User: The binder covers a helical patch on a HEAT-repeat lyase from Burkholderiales. What does that surface offer?

Target sequence: MQEADNSKIRDLLWLNLQESEDDVRGEALMGLAFRKDKRIIPVLLELLDDDCRIFELNAAESIASPLLLERLNTIEKSVAGDDSIDSYWYRCLVDAIAKCSHTHIQEQPSLLGT

Starting antibody Fv, VH and VL: VH: EVQLVESGGGLVQPGKSLKLSCEASGFDFSLHSMHWVRQAPGRGLESVAYINSFIDRTKYADAVKGRFTVSRDNAKNLLFLQMNILKSEDTAMYYCARFDLDASYWGQGTMVTVSS VL: DIQMTQSPSSLPASLGDRVTINCQASQDIGEFLNWYQQKPGKAPKLLIYYADSLADGVPSRFSGSGSGRDSSFTISSLESEDIGSYYCQQGLLSFTTFGPGTKLEIK

Reply: It mixes hydrophobic and polar side chains. With each chain numbered sequentially, VL lies over the target's I41, P42, L45 and L67, while VH reaches Q18, R39 and D49. Both chains hydrogen-bond to the target's E46. All structures here are computed, and effects on binding are read from those models, not measured.

User: What does VH N52H do, in CDR-H2?

Reply: Predicted binding is about the same. Asparagine hydrogen-bonds to the target's E46 and rests against it; histidine keeps only the packing. That bond seems dispensable, and the starting design remains the template.

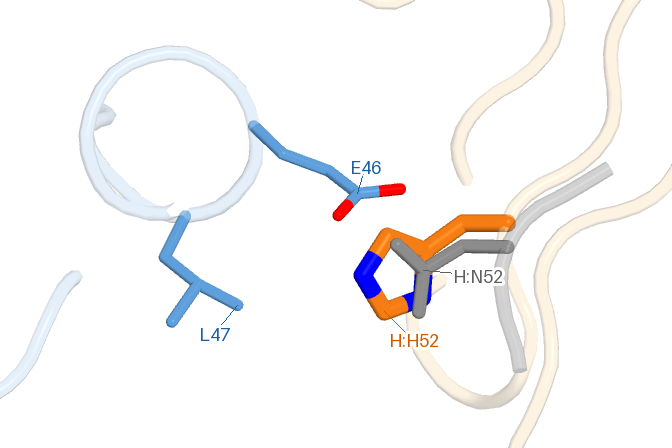
VH N52H beside the target's E46 and L47, with the old side chain gray, the new one orange and target residues blue. In every panel, a dashed line is a polar contact in that particular model; the text counts only contacts that most of the models share.

User: And VH N52H+S53N+R57L with VL E31D?

Reply: This candidate is predicted to bind better and becomes the template. In CDR-H2, H52 grazes the target's E46 and N53 newly brushes Q18. L57 lies against E46, giving up arginine's bond to that backbone and its salt bridge with D49.

In CDR-L1, D31 forms a salt bridge with the target's K38 that glutamate lacked, and VL F32 and Y50 now also meet that lysine. A repulsion between VH K59 and the target's R71 disappears. Engaging K38 plausibly helps, but no substitution can be credited alone.

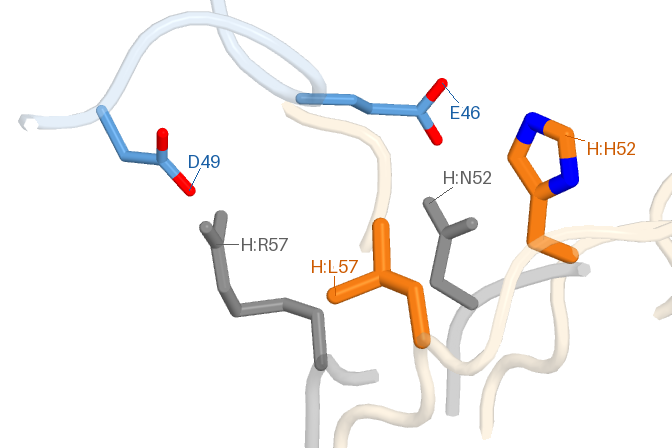
VH R57L and N52H with the target's E46 and D49.

User: What about VH L31Q+L101S with VL I29V+S94L?

Reply: It ranks level with the template, which stays. VH Q31 in CDR-H1 keeps the target's Q18 but loses L15, S101 in CDR-H3 still meets R39, and VL V29 skims L67 as before. VL L94 in CDR-L3 adds packing on P42. At the target's E46, VH K59 gains a salt bridge while VH Y50 loses its hydrogen bond, so the changes may cancel.

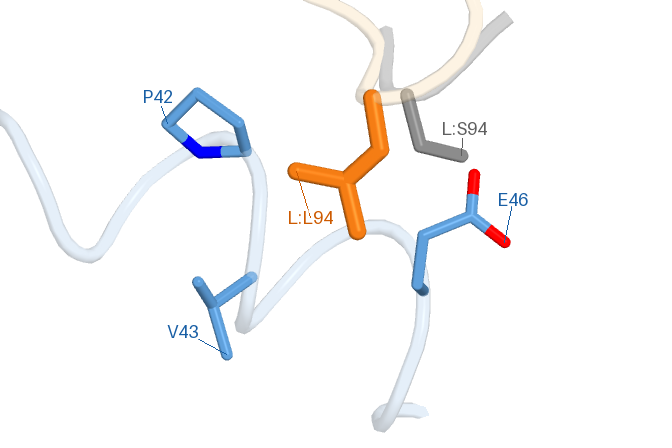
VL S94L near the target's P42, V43 and E46.

User: How does VH L57N fare?

Reply: The prediction hardly moves, so L57 stays. Asparagine adds a hydrogen bond to leucine's packing on the target's E46, and VH Y50 settles against E46 too, but VH F54 leaves Q18. Another donor for this glutamate brings no net gain.

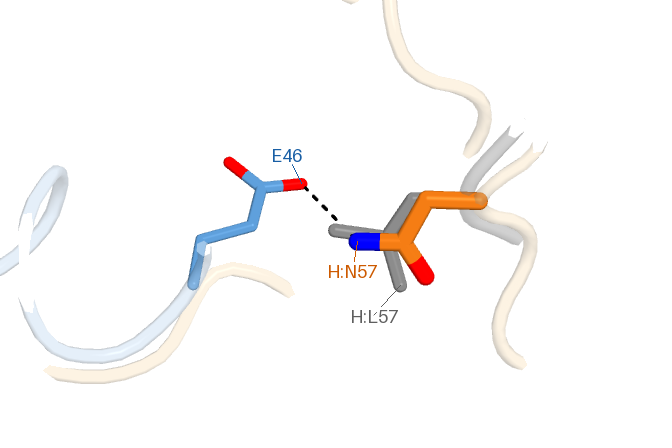
VH L57N beside the target's E46.

User: And VH L57Y with VL D28L+Y50D?

Reply: The candidate is predicted to bind more weakly and is dropped. VH Y57 still lies on the target's E46, but VL L28 in CDR-L1 loosens aspartate's contact with L67. In CDR-L2, D50 replaces ring packing on the target's K38 with a salt bridge. A ring may suit lysine's long carbon stem better, though the cause is not isolated.

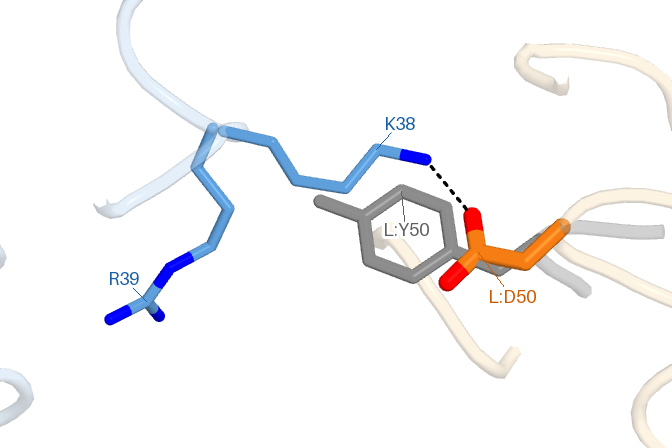
VL Y50D with the target's K38 and R39.

User: What happens with VH F54L and VL D28I+D31E+S94R?

Reply: It comes out about even, leaving the template unchanged. VH L54 in CDR-H2 keeps the target's R25 but trades Q18 and S20 for E19. VL I28 shifts from L67 to the target's Q108 and L111. VL E31 loses the K38 salt bridge, while R94 gains one with E46 and touches P42, perhaps compensating.

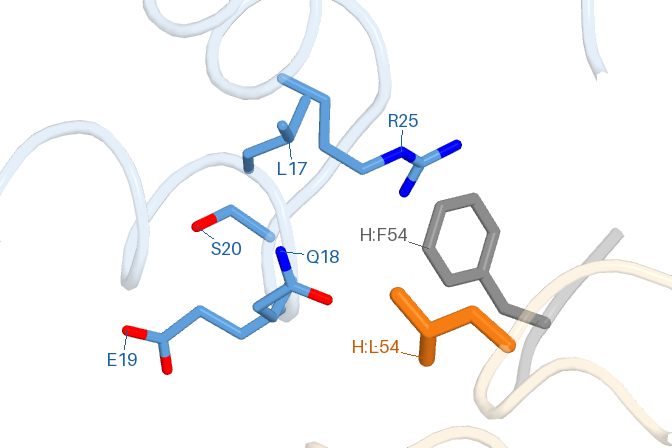
VH F54L near the target's L17, Q18, E19, S20 and R25.

User: What does VL G91T do, in CDR-L3?

Reply: It comes out ahead in the prediction and joins the template. Both residues only skim the target's P42, so contacts do not explain the gain. Threonine may steady the loop by restricting its backbone.

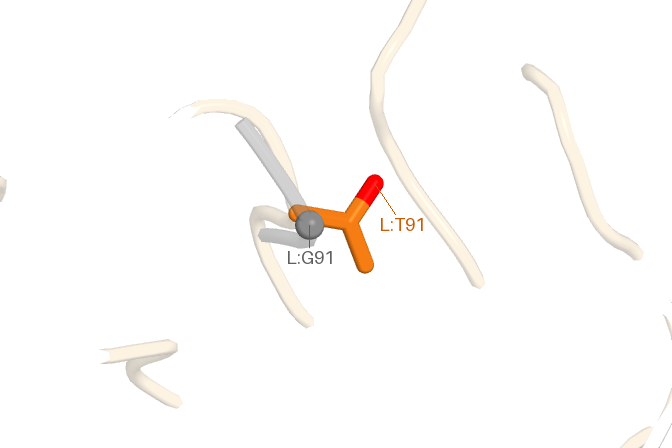
VL G91T, with no target residue near enough to draw.

User: And VH L31P with VL D28F+I29M+F32L?

Reply: This ranks far worse and is discarded. No reliable binding mode emerges, so the new contacts are unknown. In the template, VH L31 meets the target's Q18, VL D28 and I29 border L67, and VL F32 spans K38, I41, P42 and L67. Losing that ring could be costly, as could a loop distorted by proline.

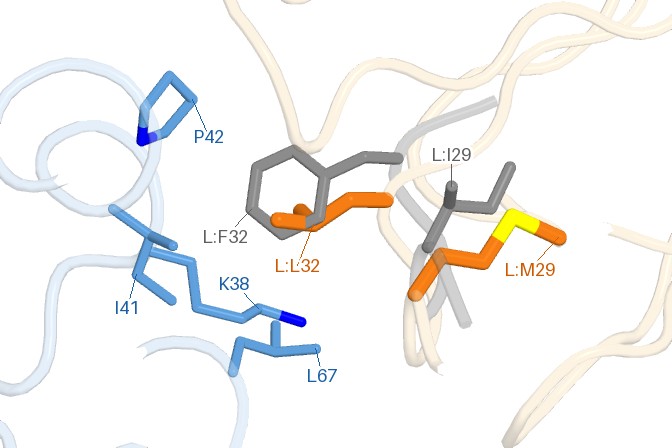
VL F32L and I29M with the target's K38, I41, P42 and L67.

User: How about VH N53Y?

Reply: Predicted binding is worse, so N53 stays. Asparagine brushes the target's Q18; tyrosine also reaches L17 and R25, but only lightly. Although VH H52 gains a hydrogen bond to E46, VH L31 and F54 leave Q18, and VL D31 loses its K38 salt bridge. The bulky ring seems to unsettle its neighbours' fit.

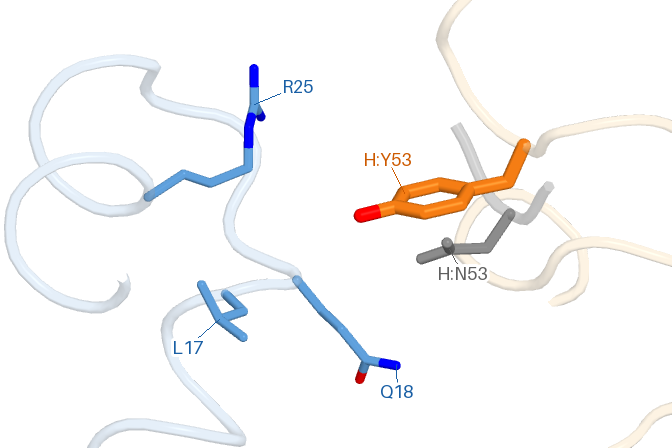
VH N53Y near the target's L17, Q18 and R25.

User: What about VL I29W, in CDR-L1?

Reply: It falls far behind in the prediction, and the template keeps isoleucine. Either residue just grazes the target's L67, so contacts give no explanation. This position commonly points inward to support the loop, where tryptophan may not fit.

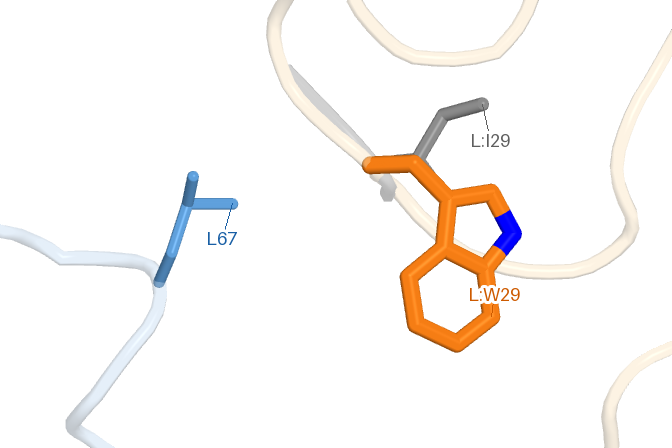
VL I29W near the target's L67.

User: And next door, VL G30V?

Reply: The candidate is predicted to bind far more weakly and is set aside. Valine presses on the target's L67, which glycine scarcely reaches, yet the added hydrophobic contact does not pay. The loop may need a backbone shape that a branched residue resists.

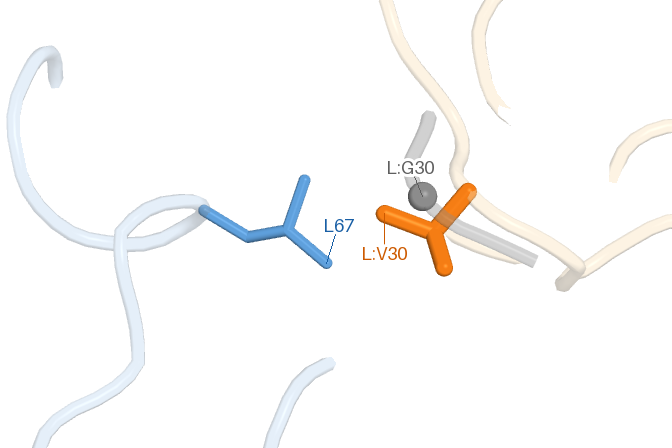
VL G30V beside the target's L67.

User: What does VL D28V+D31Q+F32I+Y50Q give?

Reply: It ranks far worse, and the template stands. The complex is too uncertain to assign contacts. The substitutions remove the salt bridge and both rings at the target's K38, and alter residues covering I41, P42 and L67. Stripping that cluster is a plausible cause, with no single culprit established.

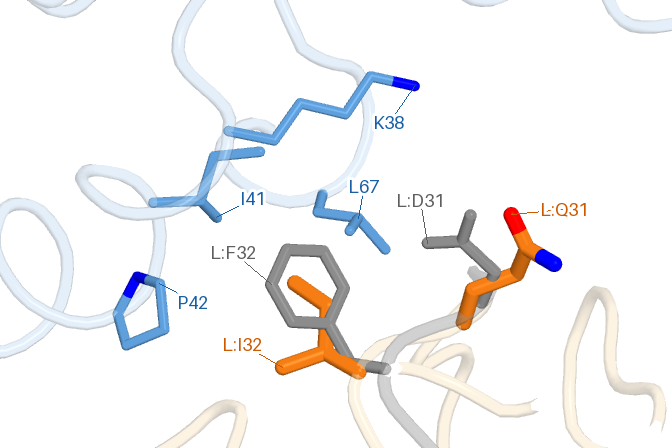
VL F32I and D31Q with the target's K38, I41, P42 and L67.

User: And VL Y50F alone?

Reply: Binding is predicted to be essentially unchanged, so tyrosine stays. Phenylalanine rests on the target's K38 just as tyrosine does, suggesting that the hydroxyl contributes little.

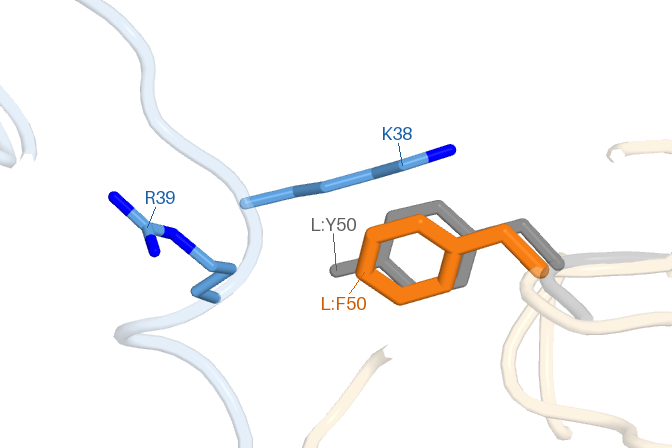
VL Y50F with the target's K38 and R39.

User: How does VH L31I+Y50H with VL L92K do?

Reply: The prediction puts it far behind, and it is not kept. It yields no trustworthy placement on the target. In the template, VH L31 touches Q18, VH Y50 in CDR-H2 hydrogen-bonds to E46, and VL L92 in CDR-L3 sits against L45 and L67. A charge would suit those leucines poorly, and histidine may not reach E46, but both reasons are inferences.

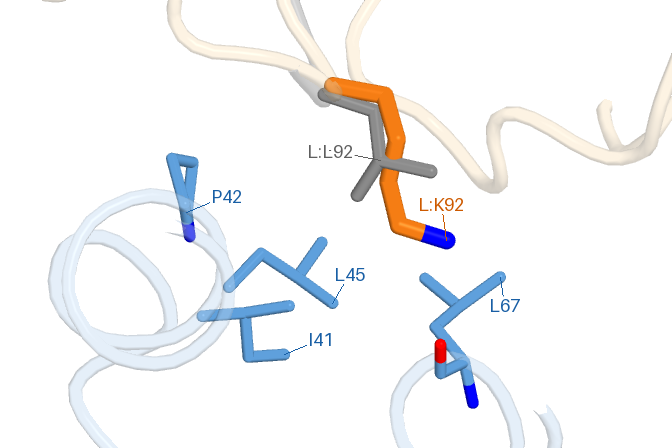
VL L92K, laid onto the template's pose, with the target's I41, P42, L45 and L67.

User: What about VH L101A+S104A with VL F95P?

Reply: It is predicted to bind more tightly and becomes the template. In CDR-H3, A101 retains leucine's contact with the target's R39. VH 104 and VL 95, in CDR-L3, have no stable target contact before or after. Elsewhere, VH Y50 adds packing on E46 and VH L31 on E19, though VH D28 comes unfavourably near E19's like charge. The loops may sit better, but the individual contributions are unresolved.

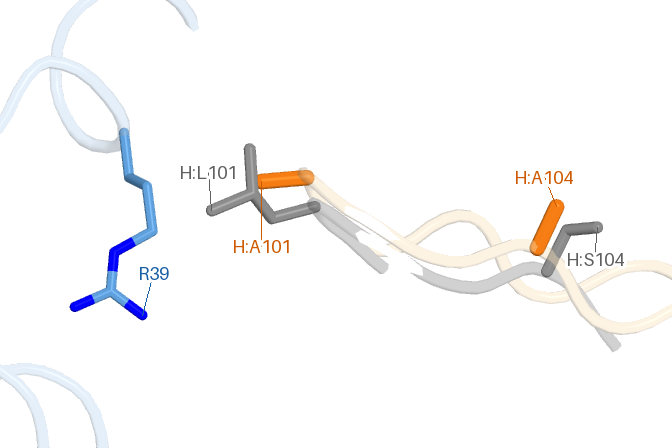
VH L101A and S104A near the target's R39.

User: Which design is best overall?

Reply: This one, which ranks far better than the start and has a confidently predicted interface. It carries VH N52H+S53N+R57L+L101A+S104A and VL E31D+G91T+F95P.

Its sequence: VH: EVQLVESGGGLVQPGKSLKLSCEASGFDFSLHSMHWVRQAPGRGLESVAYIHNFIDLTKYADAVKGRFTVSRDNAKNLLFLQMNILKSEDTAMYYCARFDADAAYWGQGTMVTVSS VL: DIQMTQSPSSLPASLGDRVTINCQASQDIGDFLNWYQQKPGKAPKLLIYYADSLADGVPSRFSGSGSGRDSSFTISSLESEDIGSYYCQQTLLSPTTFGPGTKLEIK

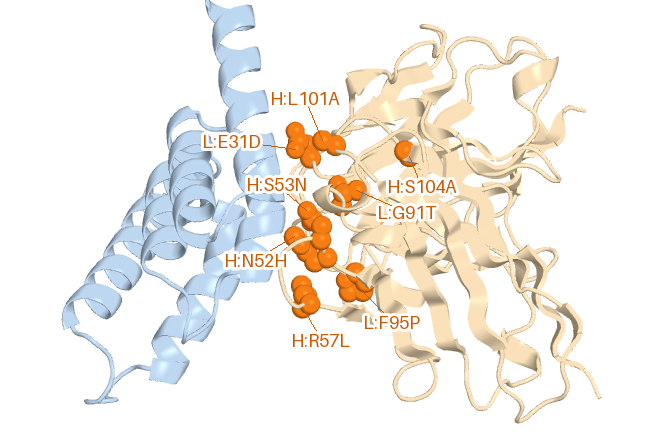
The whole final complex, with the target pale blue, the binder pale orange and side chains that differ from the start as orange spheres.

User: So what does this target want from a binder?

Reply: The predictions favor hydrophobic cover for the target's I41, P42, L45 and L67, supplied by VL F32, L92 and L93. The target's K38 suits an aspartate at VL 31 with rings at VL 32 and 50, the latter either tyrosine or phenylalanine.

The target's E46 takes hydrogen bonds from VH Y50, VH H52 and VL S94, while VH 57 can be leucine or asparagine. VH L31, N53 and F54 gather around the target's Q18, and alanine at VH 101 suffices for R39. Threonine is preferred over glycine at VL 91.

The models argue against tryptophan at VL 29, valine at VL 30 and tyrosine at VH 53. Replacing VL F32 or putting a charge at VL 92 also looks risky, though that evidence comes only from combined substitutions.